Engineer: The starting design is a 65-residue minibinder against a DUF2591 domain-containing protein from Pseudomonas.

Target: MNLVEVKTADLVGAALDWAVAIAVGCQEISATSAGVTCIYGMPDGDTCWTNLYQPSTDWSHGGPLIEKYRVDLILERDGLVGAYLNDEEGYPQTDDSYGPTQLIAACRAIVAHKIGDTVSVPKELLS

Starting binder: NKEEKEILEEIEKILFDETGILIDYYNYVKAKGGENAEEKLELTKKIVRKINELLELAKELKEKA

Here is the predicted structure of the unmutated complex.
């Protein structure tokens, strides 16, 4: 598997979904032409194995992450959303991340916090 | 050549379809529980890991086609 380093702020689609899976500790993470396969956590503490993990576009995957990581969303303007994480006491713990949608902004914020400003992603997910 | 790549793409499809079936089995066993549930889940993960290794080899072979 060939990995390519990408700026977190530039991540979209399956590459962003991959980075989220790594950042949040999903198990059995693999990349296919269809996208990201992994075992991900659900709000009740149980897990689910999916062959298409899409937290950056699917609210059923991304919404629980917004809750878990206490993400605040800033609806700046059409096509621009800010996001940052809060600690358990409600104080901001990260700088802002940005994206064209709430899920993309939130996912980028989580990846930036857990991994950093760059991420290694499989080359096949960038095309 | 093109014919070789088409054959190997068919192999990749078959292997990928098998992972989907095993993922469905995993989720079924996890929801149902029962006798040997943890052993079934662990073996299913191992089988999927092996299929993923075969997919990587098939991709390498396709690159040489």
């Amino acid at each position: 598997m060939n990995l390519v380093e990408v700026k977190t702020a530039d991540l979209v689609g399956a590459a962003l979904d991959w980075a989220v899976a790594i950042a949040v500790g999903c198990q059995e993470i693999s990349a296919t032409s269809a996208g990201v396969t992994c075992i991900y956590g659900m709000p009740d503490g149980d897990t689910c194995w999916t062959n298409l993990y899409q937290p950056s576009t699917d609210w059923s995957h991304g919404g629980p992450l917004i809750e878990k990581y206490r993400v605040d969303l800033i609806l700046e303007r059409d096509g621009l959303v800010g996001a940052y994480l809060n600690d358990e006491e409600g104080y901001p713990q990260t700088d802002d991340s940005y994206g064209p949608t709430q899920l993309i902004a939130a996912c980028r914020a989580i990846v930036a916090h857990k991994i950093g400003d760059t991420v290694s992603v499989p080359k096949e997910l960038l095309s | 050549n093109k014919e070789e790549k088409e054959i190997l793409e068919e192999i990749e499809k078959i292997l990928f379809d098998e992972t989907g079936i095993l993922i469905d089995y995993y989720n079924y066993v996890k929801a149902k529980g029962g006798e040997n549930a943890e052993e079934k889940l662990e073996l299913t993960k191992k089988i999927v890991r092996k299929i993923n290794e075969l997919l990587e080899l098939a991709k390498e072979l396709k690159e040489k086609a």

How does it sit?

Analyst: Its two helices lie against the target's strands, with binder I23, Y26, N27, K45 and V48 gathered around target W49. Binder K30, R49 and K59 form salt bridges with target D46, E28 and E124, respectively. All structures and binding outcomes here are computational estimates, and none has been measured.

Engineer: The first step combines I7->K in helix 1 with L57->K and K59->W in helix 2. Of these, only K59 has a steady contact, its bridge to target E124. Is binding impaired?

Analyst: Not at all; it's predicted to be enhanced, and this becomes the incumbent. W59 packs against target E124, while neither new lysine makes steady contact. Binder F16 reaches target N51, binder N52 hydrogen-bonds to target S30, and binder E56 moves clear of E124's like charge. The fit may have shifted favorably, but no single mutation can be credited.

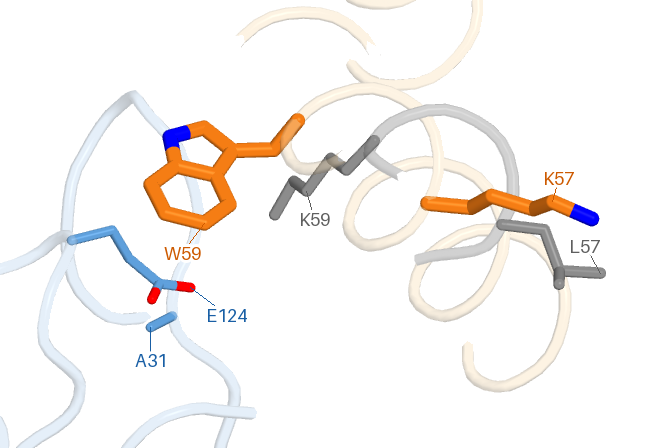
K59->W and L57->K near target A31 and E124, with old side chains gray, new ones orange and target residues blue. In every panel, a dashed line is a polar contact in that particular model; the text follows the consensus of the predictions, so the two can differ.

Engineer: Next come F16->T, N27->Y and E56->S. In the incumbent, F16 rests on target A34 and N51, N27 packs on target W49 and hydrogen-bonds to its backbone, and E56 does likewise with target M1. How well does this variant bind?

Analyst: Probably far less well. No reliable pose emerges. Disturbing separate footholds together may be too much, though their shares are unclear.

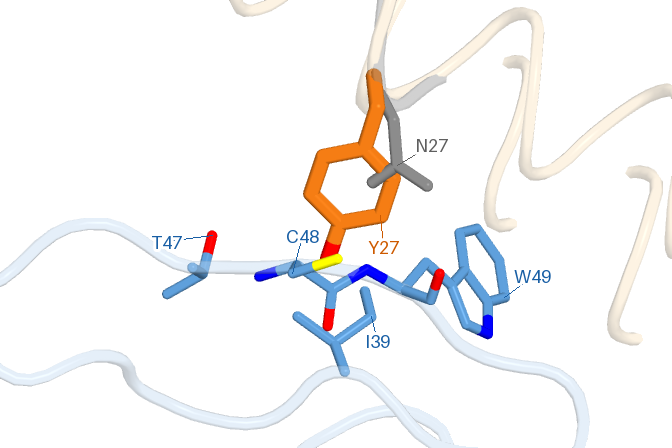
N27->Y, laid onto the earlier design's pose, near target I39, T47, C48 and W49.

Engineer: I23 in helix 1 leans on target W49. True or false: I23->S would favor binding.

Analyst: False; it's predicted to disfavor binding. Serine still touches W49, and the binder gains hydrogen bonds to target S33 and N51. A small polar side chain probably covers the indole ring less well than isoleucine.

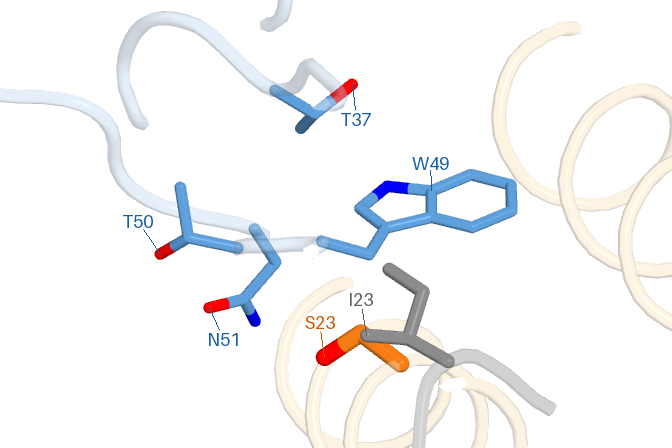
I23->S beside target T37, W49, T50 and N51.

Engineer: E6, early in helix 1, has no lasting contact with the target. Does E6->D make a better binder?

Analyst: No, it's predicted to be about the same, so the incumbent stays. Aspartate keeps the charge and is equally out of contact, which likely explains the indifference.

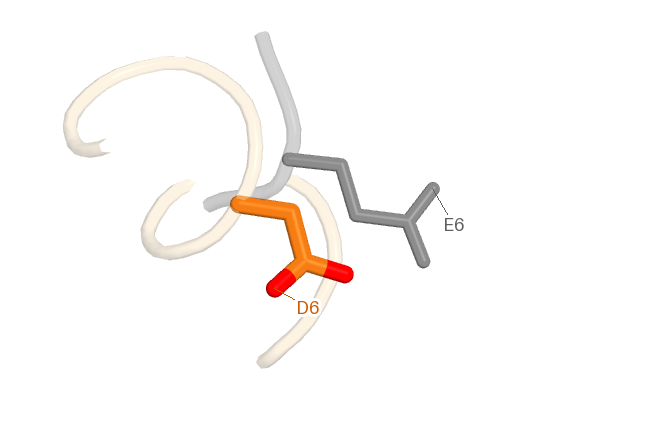
E6->D, with no target residue close enough to draw.

Engineer: N52 in helix 2 hydrogen-bonds to target S30. Is binding impaired by N52->V?

Analyst: No, it's predicted to be preserved, though the mutation isn't kept. Valine packs against S30, and binder I23 and W59 extend their packing, while binder E56 loses its bond to target M1. Packing can apparently stand in for the hydrogen bond here.

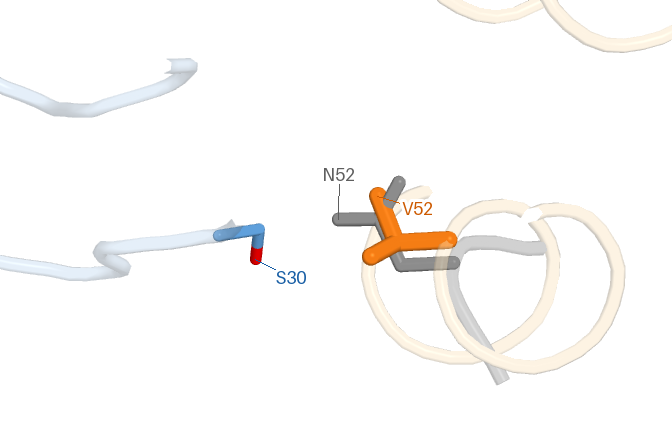
N52->V beside target S30.

Engineer: K30 in helix 1 pairs with target D46. After K30->L, how well does the binder bind?

Analyst: Probably less well than before. Leucine lies against target T47 but has no charge to offer D46. The lost salt bridge is the likely cost, despite extra packing by binder W59.

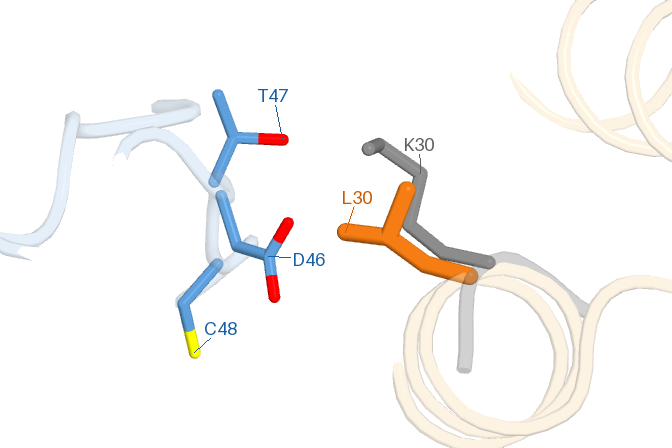
K30->L near target D46, T47 and C48.

Engineer: Now F16->W, N52->R and E56->D, replacing the residues that meet target A34 and N51, S30, and M1, respectively. True or false: these would favor binding.

Analyst: False; they're expected to disfavor it, and the binder's placement becomes uncertain. The larger tryptophan and arginine might crowd the interface, but I can't separate the mutations.

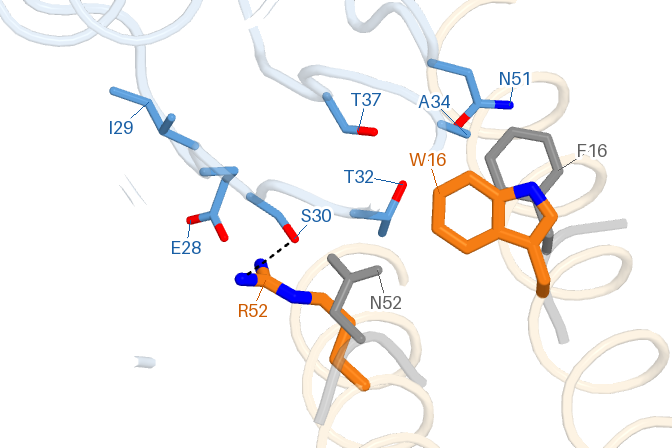
F16->W and N52->R near target E28, S30, T32, A34 and N51.

Engineer: K45 in helix 2 lies against target E28 and W49. Does K45->R make a better binder?

Analyst: No, a worse one by prediction. Arginine keeps the charge and both partners, so the contacts don't explain it. Its broad, flat tip may fit less comfortably beside W49.

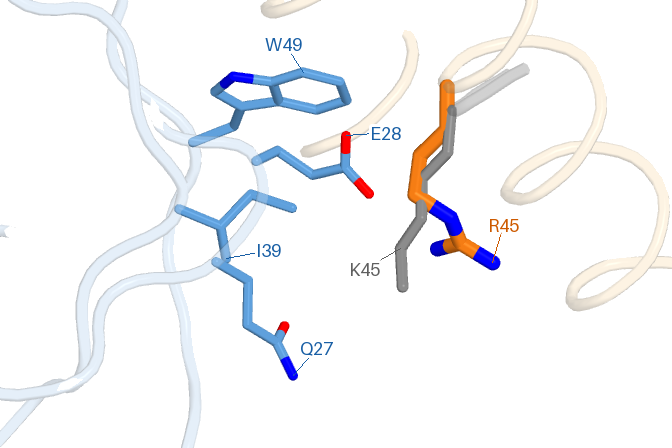
K45->R near target Q27, E28, I39 and W49.

Engineer: Y26 in helix 1 covers target I39 and W49. Is binding impaired by Y26->F?

Analyst: Yes, it's predicted to be impaired. Phenylalanine meets the same residues, while binder N52 loses its bond to target S30. Removing the hydroxyl may subtly change how the binder seats, but no clear cause shows.

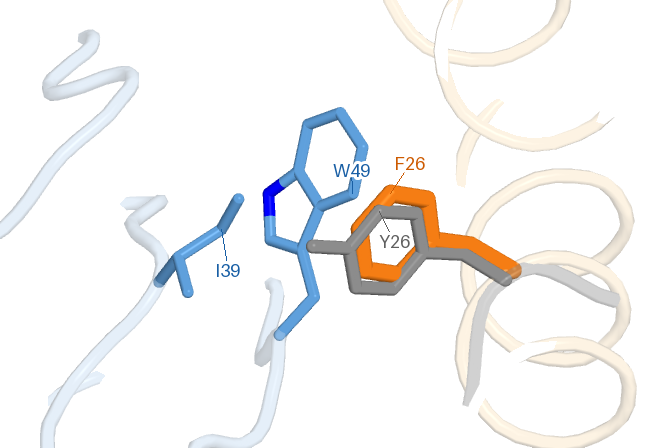
Y26->F beside target I39 and W49.

Engineer: Take F16->L, R49->Q and E56->M. F16 touches target A34 and N51, R49 bridges to target E28, and E56 holds target M1. How well does that bind?

Analyst: Probably less well than the incumbent. L16 keeps A34 but loses N51, Q49 offers E28 only a neutral hydrogen bond, and M56 packs on target M1 and A31. The smaller side chain at 16 and the missing charge at 49 are both plausible costs.

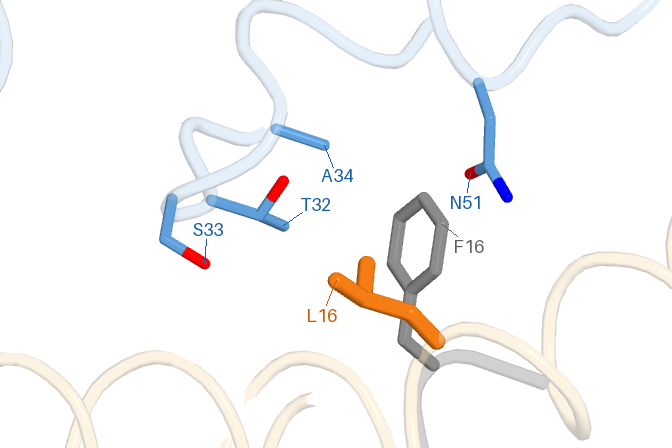
F16->L near target T32, S33, A34 and N51.

Engineer: K46 in helix 2 makes no steady target contact. True or false: K46->E would favor binding.

Analyst: False; the prediction is that it disfavors binding. Glutamate makes no steady contact either, so direct interactions give no answer. The charge reversal might repel acidic target residues such as E28 from a distance, or unsettle the binder's helices.

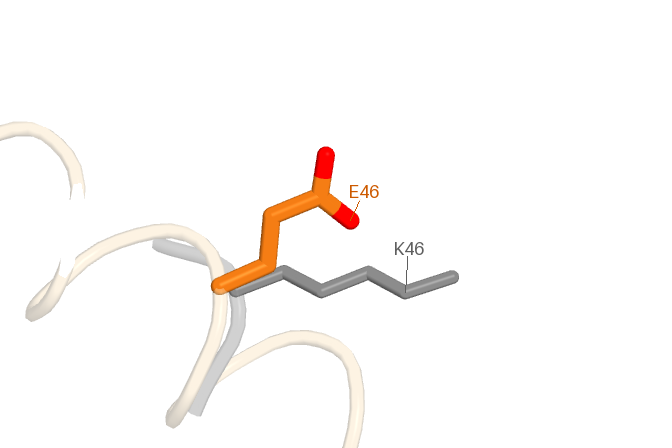
K46->E, with no target residue near enough to show.

Engineer: Back to I23, against target W49. Does I23->F make a better binder?

Analyst: No, it's predicted to be worse. The ring spreads over target T37, W49, T50 and N51, but binder F16 and N52 lose their contacts. It may prop the binder away from the target. With the serine result, that suggests a medium-sized hydrophobic side chain fits best.

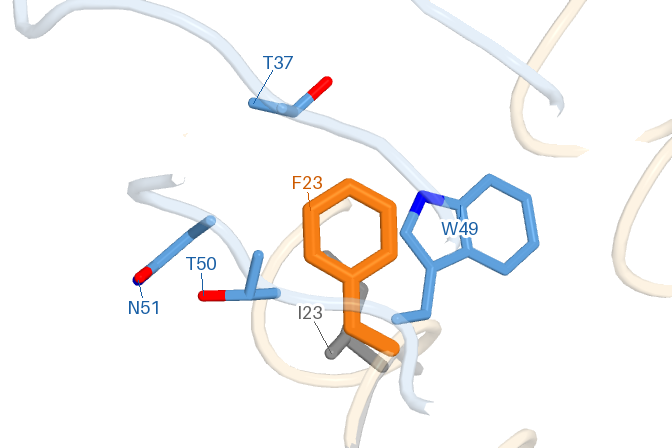
I23->F among target T37, W49, T50 and N51.

Engineer: What about N27->Y alone, where asparagine packs on target W49 and bonds to its backbone? Is binding impaired?

Analyst: No, it's predicted to hold about level, and the incumbent stays. Tyrosine keeps both interactions. The binder gains contacts at target T50 and N51 but loses those at I39 and D46, perhaps an even trade. The earlier large drop therefore probably involves F16->T, E56->S or the combination.

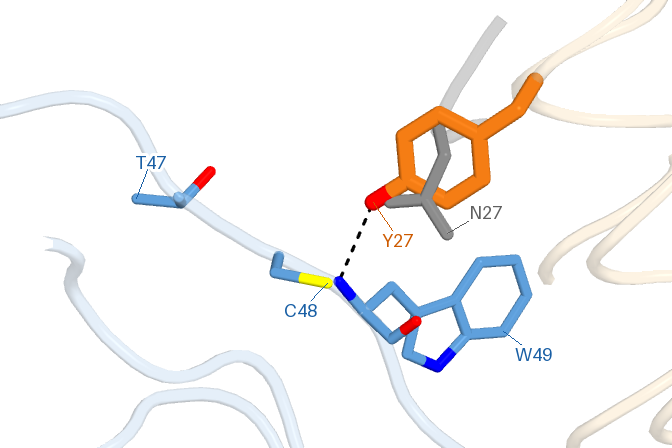
N27->Y beside target T47, C48 and W49.

Engineer: Next are I23->F, K30->R and R49->A, altering the binder's packing on target W49 and its bridges to target D46 and E28. How well does it bind?

Analyst: Probably far less well, with no dependable pose. I23->F is already unfavorable alone, and alanine cannot pair with E28, so the costs may compound.

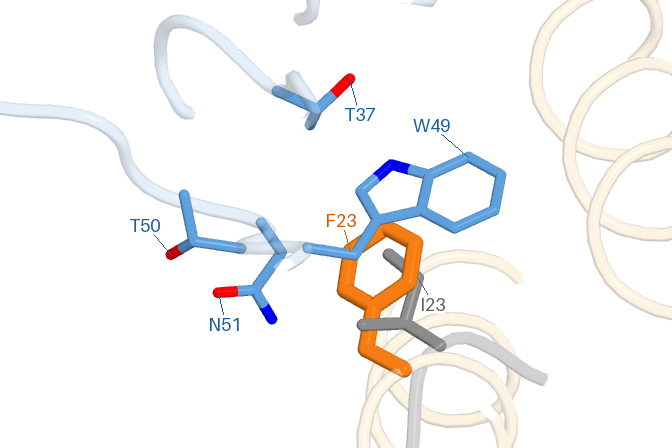
I23->F near target T37, W49, T50 and N51.

Engineer: Now K30->R and R49->L, at those same bridges, with V48->A, where valine touches target W49. True or false: these would favor binding.

Analyst: False; binding is predicted to suffer. R30 keeps the bridge to target D46 and adds a hydrogen bond to target T47's backbone. A48 still touches W49, and L49 packs on target E28 and W49. Losing the charge pair with E28 and shrinking the valine may outweigh the additions, but neither is isolated.

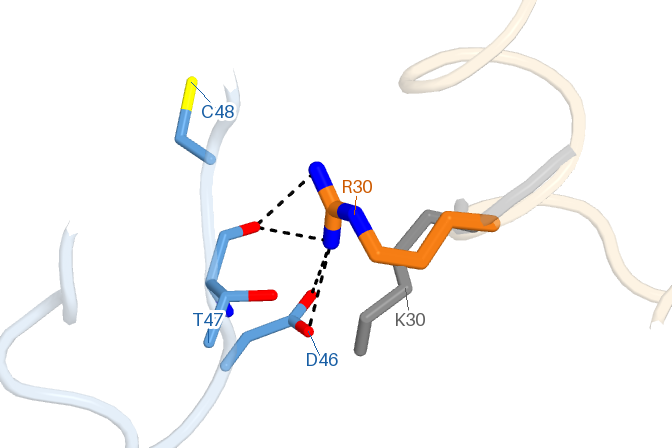
K30->R near target D46, T47 and C48.

Engineer: T19 in helix 1 only grazes target N51. Does T19->R make a better binder?

Analyst: Yes, a far better one by prediction, and it becomes the incumbent. Arginine packs on target T37 and hydrogen-bonds to both the side chain and backbone of N51. Its length and hydrogen-bond donors probably engage a polar patch that threonine hardly reaches. Binder E12 and F16 also gain hydrogen bonds, to target S33 and N51, although the contacts of binder E56 with target M1 and binder K45 with target E28 are lost.

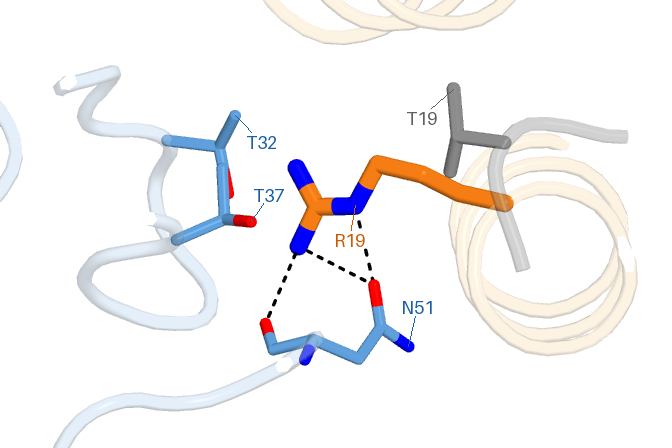
T19->R near target T32, T37 and N51.

Engineer: I23 now rests on target W49, T50 and N51. Is binding impaired by I23->G?

Analyst: Yes, it's predicted to be severely impaired, and no convincing pose remains. Glycine removes the side chain and tends to loosen helices, so both packing and helix 1 may suffer.

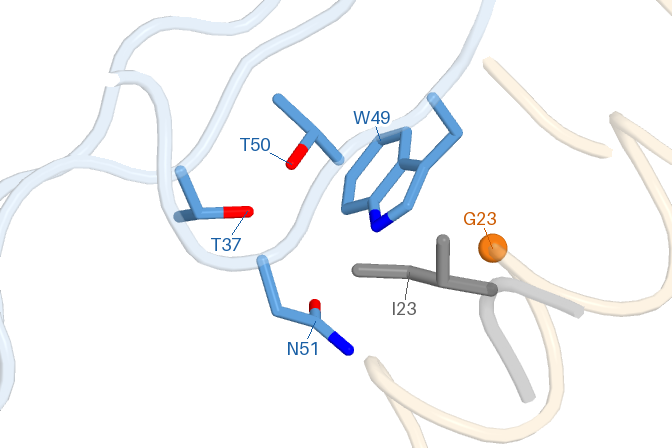
I23->G near target T37, W49, T50 and N51.

Engineer: Which design comes out best overall?

Analyst: The one carrying I7->K, T19->R, L57->K and K59->W. Its modelled interface is confident, and it's predicted to bind far better than the start.

Final binder: NKEEKEKLEEIEKILFDERGILIDYYNYVKAKGGENAEEKLELTKKIVRKINELLEKAWELKEKA

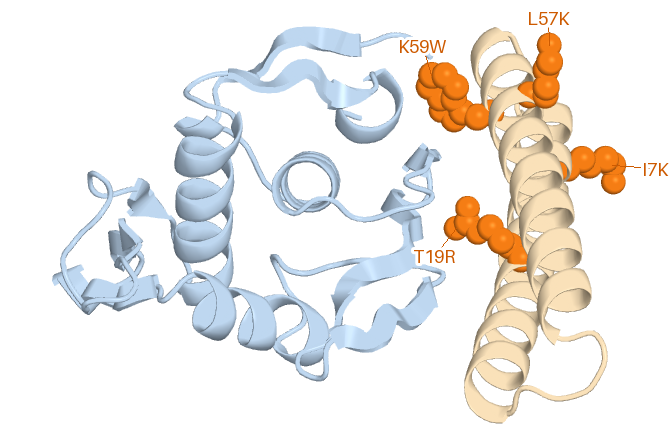
The whole final complex, with the target pale blue, the binder pale orange and side chains that differ from the start as orange spheres.

Engineer: So what does this target want from a binder?

Analyst: The predictions favor close packing around target W49 by binder I23, Y26, N27, K45 and V48. They prefer isoleucine at 23 to smaller or bulkier residues, tyrosine at 26 to phenylalanine, and lysine at 45 to arginine. Position 27 accepts asparagine or tyrosine, and 52, facing target S30, accepts asparagine or valine.

The clearest single gain comes from a long hydrogen-bond donor, arginine, at binder 19, reaching target T37 and N51. A positive charge at binder 30 suits target D46. Binder R49 opposite target E28, F16 on target A34 and N51, and W59 on target S33 and E124 look worth keeping, though those positions only ever change alongside others.

The predictions argue against glycine, serine or phenylalanine at binder 23, leucine at 30 and glutamate at 46, and against replacing several established contact residues at once.